Interviewer: The target is a HicB-like antitoxin domain-containing protein: MRYAVVIEKAEGNYSAYVPDLPGCVATGETVAAVEAEIREAIRFHIDGLKDDGLPAPAPTSLAVSIET

The starting design is an antibody Fv: VH: EVQLLESGGGLVQPGGSLRLSCAASGFDLSYYQVSWVRQAPGKGLEWVSSIIGPGGYTYYADSVKGRFTISRDNSKNTLYLQMNSLRAEDTAVYYCARGRGYSSPGFRLFPVWGQGTTVTVSS VL: QAVLTQPASLSASPGASASLTCTLRSGIRVGGRGFYWYQQKPGSPPQYLLRYGKKSKKQQGSGVPSRFSGSKDASANAGILLISGLQSEDEADYYCMIARIYGAVFGGGTKLTVL

Predicted starting complex, target first:
């Protein structure tokens, strides 16, 4: 399964969220750090849904960069 | 130092409204999961509501859905709980509690608690 | 039916051990979820004691003595808080909690009396 991740630059750090998993978020001081944190957050979020007897949403979002 | 200070409790009639505040100091509340947890007199703890992340995702216990609204004002570093259509069973001490920061997913841990504010719903 | 069940009270002597149980409702697995434990004394907010998920993933609260420890009993679908070497200041209410993806569930609490 592949979930799209959006990384945003914030004041002094980075934050990430997963469009198809509401509430699945992470922060980090670098892009690499927040990438590692959101990967772990996705695993935990999916495991938490499973433990609570809830279905994991299918990944339906894509994230792309468009040159302008 | 990390601190949470609740205010806004009081006596209110059934069907009334009340807004609780929780002033945070020593940390930026927008980077943490923050929650309201209540305790009725002589009873145990009950999770009420949480707000998570810079995106402001909100979650509620079934017992308060549709009546309570959690919010925050990041410029004042303050968490709010708007309580409407209050019932006698909402009588409790309301605690503000901070979870982990977003380097750890979820709000499974409440390491920091305020001292609480008392809400009494009575005719 | 409560999701987490704790005995209402427990008594033990100074110097002894107390074993406080927190039982998940039938049909809920102990899986990868951890049990969180809180202590509350009269007139005070709860204080975090520890978390126990897997044996190697224990997390002790700041300043919590090592005589407080956690475990689980998978056959009983339960988390356990063990307090060894009981002292009079351990007399308090003890709550277990499990995290849910969108919330948290507390047990009803156990009043520990040290006699």
């Amino acid at each position: 399964m592949r979930y799209a991740v959006v990384i945003e630059k914030a004041e002094g750090n980075y934050s990430a969220y997963v469009p198809d998993l509401p509430g699945c978020v992470a922060t980090g001081e670098t892009v690499a750090a927040v990438e590692a944190e959101i990967r772990e957050a996705i695993r935990f979020h999916i495991d938490g849904l499973k433990d609570d007897g809830l279905p994991a949403p299918a990944p339906t979002s894509l994230a792309v960069s468009i040159e302008t | 130092e990390v601190q949470l200070l609740e205010s806004g409790g009081g006596l209110v009639q059934p069907g009334g409204s009340l807004r609780l505040s929780c002033a945070a100091s020593g940390f930026d509340l927008s980077y943490y999961q923050v929650s309201w947890v209540r305790q009725a007199p002589g009873k145990g703890l009950e999770w009420v509501s949480s707000i998570i992340g810079p995106g402001g995702y909100t979650y509620y216990a079934d017992s308060v859905k549709g009546r309570f609204t959690i919010s925050r004002d990041n410029s004042k570093n303050t968490l709010y709980l708007q309580m409407n259509s209050l019932r006698a069973e909402d009588t409790a001490v309301y605690y503000c509690a901070r979870g982990r920061g977003y380097s750890s997913p979820g709000f499974r841990l409440f390491p920091v608690w305020g001292q609480g504010t008392t809400v009494t719903v009575s005719s | 039916q409560a999701v987490l069940t704790q005995p209402a009270s427990l008594s033990a002597s100074p110097g002894a051990s107390a074993s406080l149980t927190c039982t998940l409702r039938s049909g809920i697995r102990v899986g990868g979820r951890g049990f969180y434990w809180y202590q509350q004394k009269p007139g005070s907010p709860p204080q975090y004691l520890l978390r126990y998920g897997k044996k190697s993933k224990k997390q002790q609260g700041s300043g919590v003595p090592s005589r407080f420890s956690g475990s689980k009993d998978a056959s009983a679908n339960a988390g356990i808080l063990l307090i060894s070497g009981l002292q009079s200041e351990d007399e308090a209410d003890y709550y277990c909690m499990i995290a849910r993806i969108y919330g948290a569930v507390f047990g009803g609490g156990t009043k520990l009396t040290v006699l």

How does it sit?

Designer: These structures and binding changes are computed predictions, not observations. Numbering is sequential along each chain, and binder residues are marked heavy or light. Heavy Y57 and heavy Y102 cover a target loop and strand from P22 to T27. The light chain meets the target's helix from H45 to D52, and L54 beyond it.

Interviewer: Light R33, in CDR-L1, forms salt bridges with target D51 and D52. What is the expected outcome of light R33H?

Designer: Probably diminished binding, with no reliable pose. Histidine is shorter and mostly uncharged, so it likely serves those acids poorly.

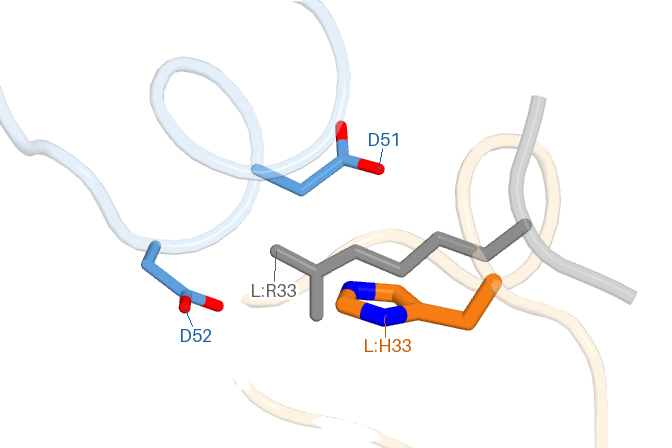
Light R33H near target D51 and D52, with the old side chain gray, the new one orange and target residues blue. The close-ups each come from a single predicted structure, whose polar contacts are dashed; the discussion ignores those that don't recur across predictions.

Interviewer: Light Y102, in CDR-L3, rests on target L49 and L54. Gain, loss or no change from light Y102L?

Designer: A predicted loss. The variant's placement is uncertain, but those leucines may need a broad ring against them.

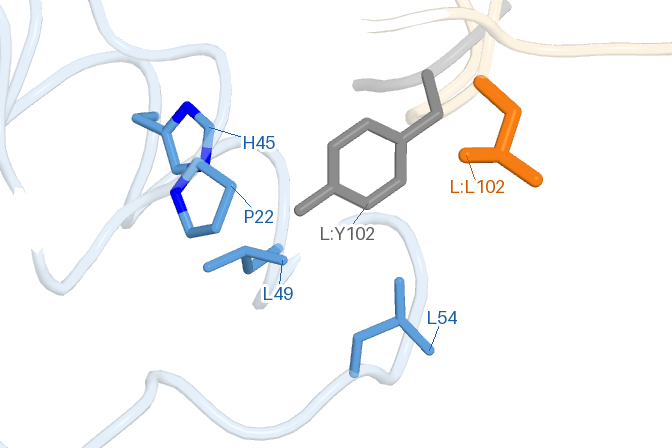
Light Y102L on the parent's pose, with target P22, H45, L49 and L54.

Interviewer: Light R100, in CDR-L3, lies against target D52 and pairs with its charge. Is light R100N favourable?

Designer: No, it is predicted to be unfavourable, and no dependable pose emerges. Short, polar asparagine may replace neither the packing nor the charge.

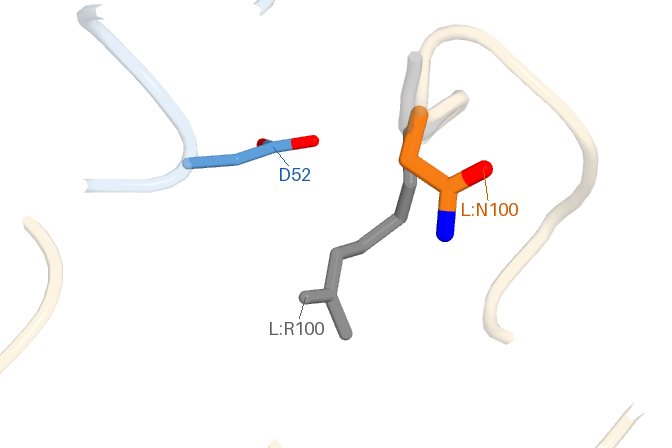
Light R100N on the parent's pose, with target D52.

Interviewer: Heavy R108, in CDR-H3, grazes target F44, while light R33 holds the two aspartates. Does heavy R108Y with light R33K damage binding?

Designer: It does; modelled binding suffers, although lysine keeps the charge. Without a trustworthy pose, and with two changes together, the cause stays open.

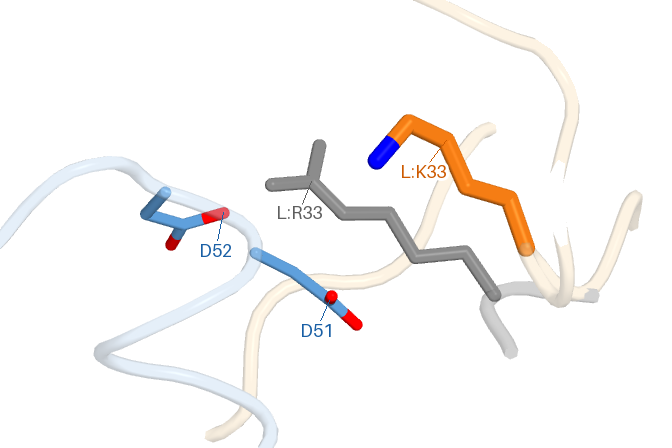
Light R33K on the parent's pose, with target D51 and D52.

Interviewer: Suppose heavy R108K, beside target F44, comes with light Y102N, replacing the ring on target L49 and L54. An upgrade?

Designer: No, a predicted downgrade, with no settled pose. Losing the ring would fit the light Y102L result, but either change could contribute.

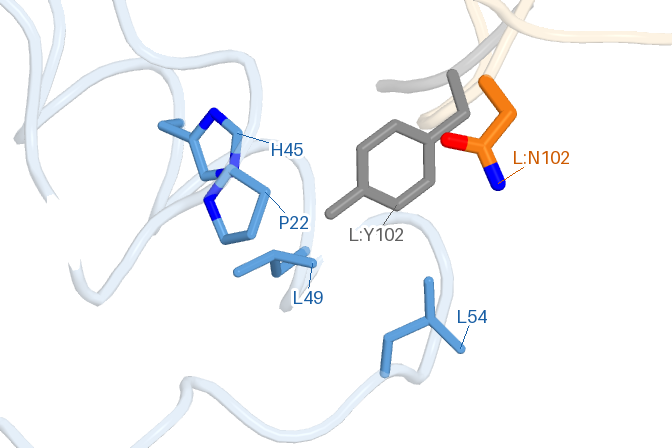
Light Y102N on the parent's pose, with target P22, H45, L49 and L54.

Interviewer: Heavy Y59, in CDR-H2, brushes target P22 and G23. What is expected from heavy Y59L?

Designer: Probably unchanged binding. Leucine makes no lasting contact, while heavy Y31 gains a hydrogen bond to target N13. The old tyrosine seems to contribute little in this parent. The change is not kept.

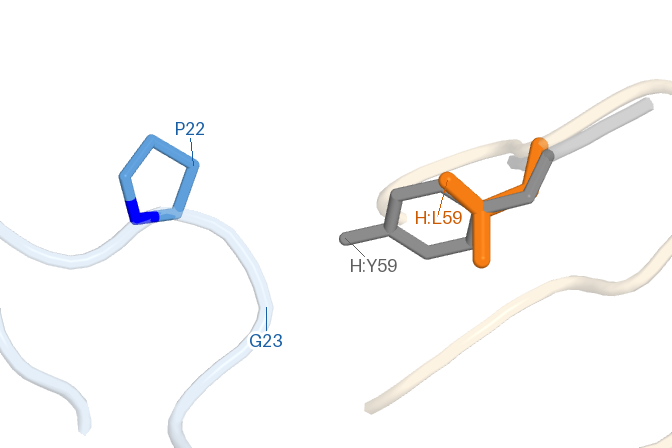
Heavy Y59L near target P22 and G23.

Interviewer: Light I101, in CDR-L3, sits against target H45 and G48, its backbone bonding to D52. Gain or loss from light I101R?

Designer: A computed loss, with no convincing pose. A long, charged side chain probably fits badly so close to the helix.

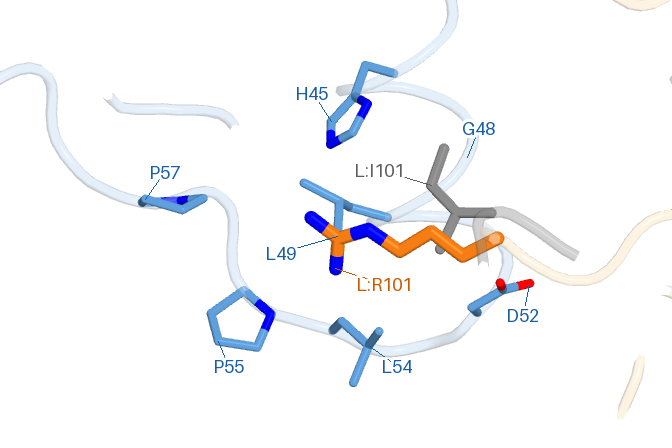
Light I101R on the parent's pose, with target residues including H45, G48, L49 and D52.

Interviewer: Heavy P105, in CDR-H3, has no consistent target contact. Is heavy P105R favourable?

Designer: Yes, the prediction is favourable, and this variant replaces the starting design as parent. Arginine lies against target E40 and F44, and light I101 adds packing on target D52. Longer reach and a positive charge near an acid plausibly help.

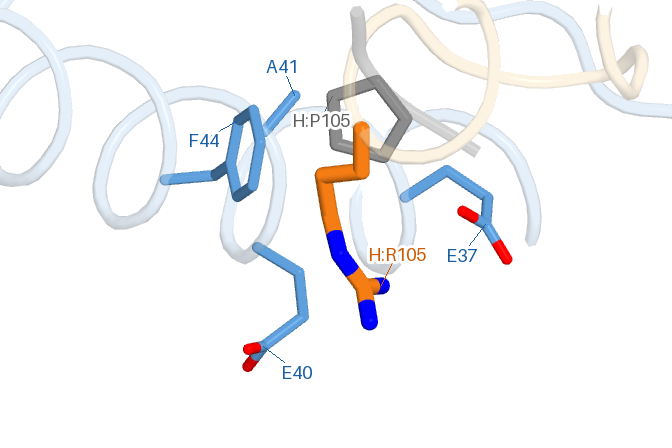
Heavy P105R near target E37, E40, A41 and F44.

Interviewer: Heavy G55, in CDR-H2, has no regular partner on the target. Does heavy G55Q damage binding?

Designer: It doesn't; predicted binding improves, making this the parent. Glutamine hydrogen-bonds to target E8 and S15 and rests on Y17. Heavy Y59 gains a bond to the target's P22 backbone, though heavy P54 leaves target V25. The amide likely helps by reaching polar strand residues that glycine cannot.

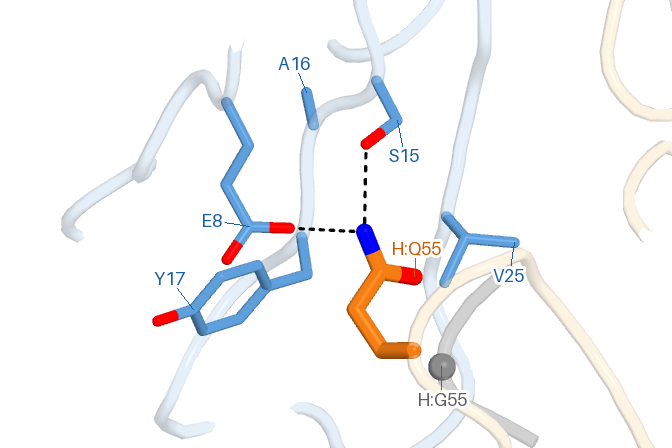
Heavy G55Q near target E8, S15, Y17 and V25.

Interviewer: Heavy I52, in CDR-H2, skims target G23 and V25. The backbone of light G32, in CDR-L1, bonds to target D51. Would heavy I52N with light G32R be an upgrade?

Designer: No, a modelled downgrade. Neither new residue holds a contact, and heavy Y59 loses its bond to target P22. Either change might unsettle its loop.

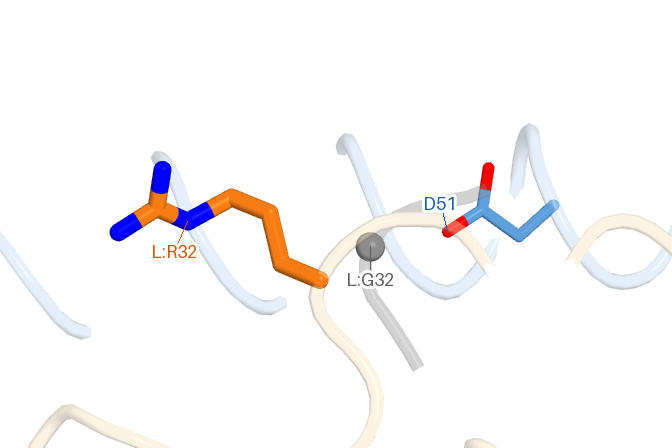
Light G32R near target D51.

Interviewer: In CDR-H2, heavy Y57 covers target P22, G23 and V25, and heavy Y59 bonds to P22. What is expected from heavy Y57L with heavy Y59W?

Designer: Probably greatly diminished binding. Leucine retains only target P22, which tryptophan merely grazes. Heavy I52 gains packing on target G23, but heavy Q55 loses both hydrogen bonds. The tyrosines may together position this loop.

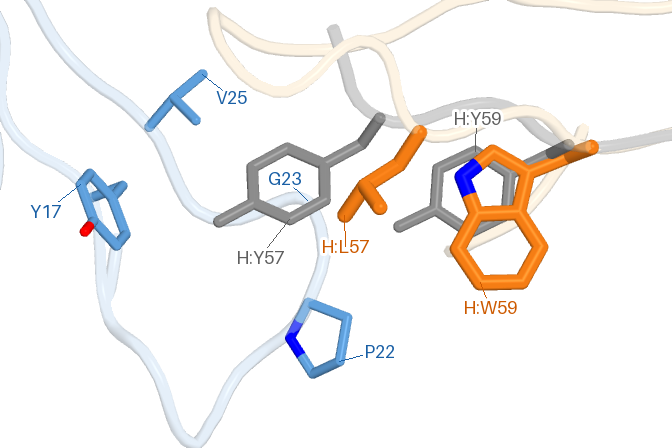
Heavy Y57L and heavy Y59W near target Y17, P22, G23 and V25.

Interviewer: Heavy S104, in CDR-H3, bonds through its backbone to target E37. Gain, loss or no change from heavy S104L?

Designer: A predicted loss. Leucine keeps that bond and touches target E40, but hydrogen bonds from heavy Q55 to target S15 and heavy Y102 to target T27 disappear. The added bulk may displace its neighbours.

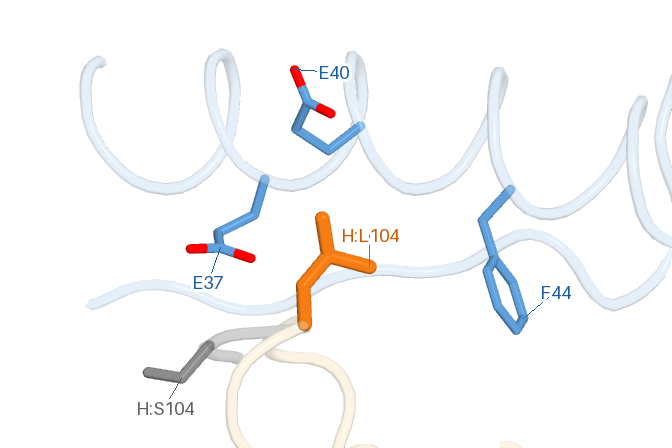
Heavy S104L near target E37, E40 and F44.

Interviewer: Heavy Y102, in CDR-H3, lies along target V25, A26 and T27, pairing backbones with T27. Is heavy Y102R favourable?

Designer: No, unfavourable as modelled. The backbone pairing survives, but the packing goes. New bonds from heavy S104 to target V25 and a salt bridge from light R33 to target D51 apparently cannot make up for the ring.

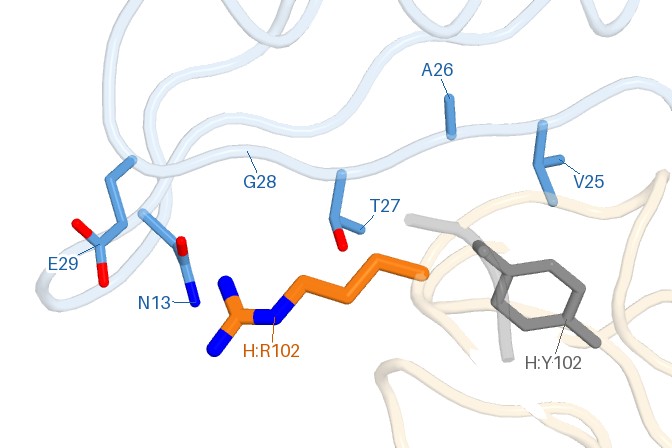
Heavy Y102R near target N13, V25, A26 and T27.

Interviewer: Light G31, in CDR-L1, just reaches target D51, and light R100 pairs with target D52. Does light G31D with light R100H damage binding?

Designer: It does; predicted binding suffers, and the pose shifts. Aspartate finds no stable partner, and histidine only brushes target L54. Adding an acid while removing a positive charge probably suits this acidic patch poorly.

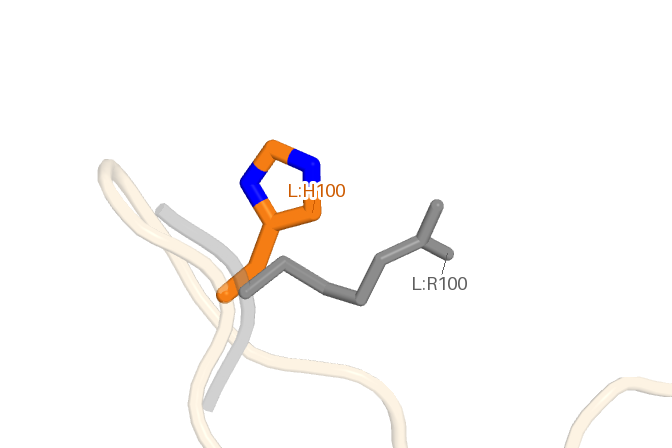
Light R100H with the parent laid onto the new pose, and no target residue near enough to draw.

Interviewer: Heavy S103, in CDR-H3, lightly touches target T27 and E37, while light I101 nestles against the helix. Would heavy S103N with light I101Y be an upgrade?

Designer: No, a large predicted downgrade, with no credible pose. Both side chains grow, so crowding is plausible at either site.

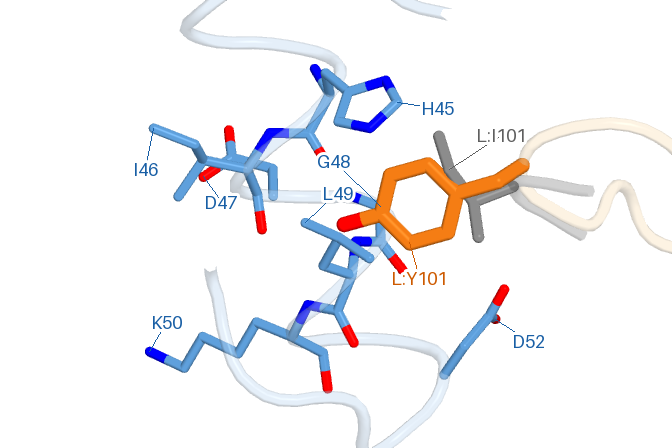
Light I101Y on the parent's pose, with target residues including H45, G48, L49 and D52.

Interviewer: Heavy F107, in CDR-H3, makes no persistent contact, and light R100 still pairs with target D52. What is expected from heavy F107R with light R100L?

Designer: Probably improved binding, and both changes enter the parent. Heavy R107 forms a salt bridge with target E37. Light L100 keeps the packing on target D52 without the charge, while light R29 gains packing, a backbone bond and a salt bridge with target D51. These gains may outweigh the lost bridge, but neither change earns the credit alone.

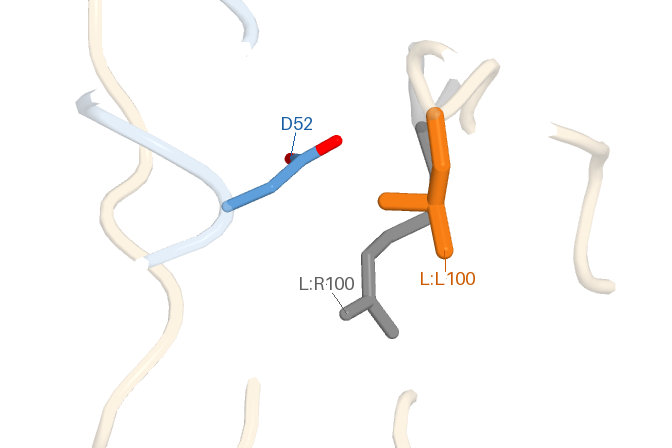
Light R100L near target D52.

Interviewer: Heavy S103 now bonds through its backbone to target T27. Gain or loss from heavy S103R?

Designer: A large computed loss. The bond vanishes, and arginine only skims target N13 and T27. A small residue probably lets the loop approach the strand.

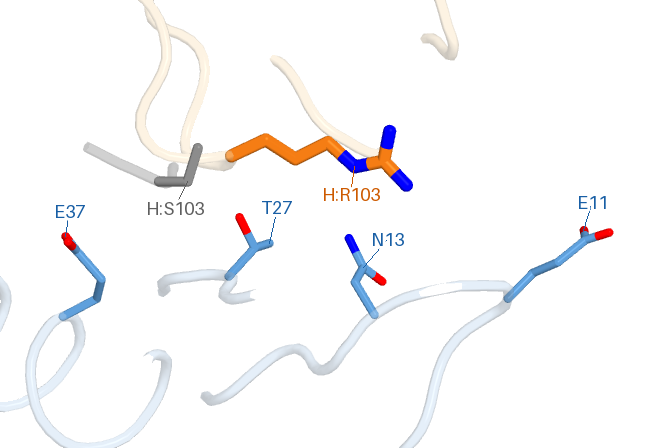
Heavy S103R near target E11, N13, T27 and E37.

Interviewer: Which design is best overall?

Designer: The one carrying heavy G55Q, heavy P105R, heavy F107R and light R100L: VH: EVQLLESGGGLVQPGGSLRLSCAASGFDLSYYQVSWVRQAPGKGLEWVSSIIGPQGYTYYADSVKGRFTISRDNSKNTLYLQMNSLRAEDTAVYYCARGRGYSSRGRRLFPVWGQGTTVTVSS VL: QAVLTQPASLSASPGASASLTCTLRSGIRVGGRGFYWYQQKPGSPPQYLLRYGKKSKKQQGSGVPSRFSGSKDASANAGILLISGLQSEDEADYYCMIALIYGAVFGGGTKLTVL

It is predicted to bind far better than the start, with a confidently modelled interface.

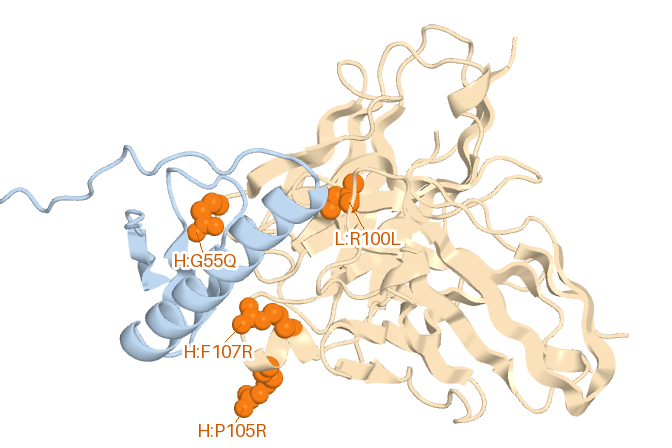
The final complex, with the target pale blue, the binder pale orange and changed side chains as orange spheres.

Interviewer: What does this target want from a binder?

Designer: The predictions favour aromatic rings at heavy Y57 and heavy Y102 along target P22 to T27, with hydrogen bonds from heavy Y59 to target P22 and heavy Q55 to target E8 and S15. Around the helix, they favour compact, hydrophobic light I101 and aromatic light Y102.

They also favour arginines facing the acids: heavy R107 at target E37, light R29 at target D51 and light R33 at target D52. Heavy R105 helps when introduced, though its contacts are not evident in the final interface. Light position 100 accepts leucine, at least alongside heavy R107.

They argue against bulk at heavy S103 and heavy S104, whose backbones bond to the target, and against trading close packing for charge at light I101 or heavy Y102. Every predicted improvement includes a long polar or charged side chain placed where the parent has no steady contact.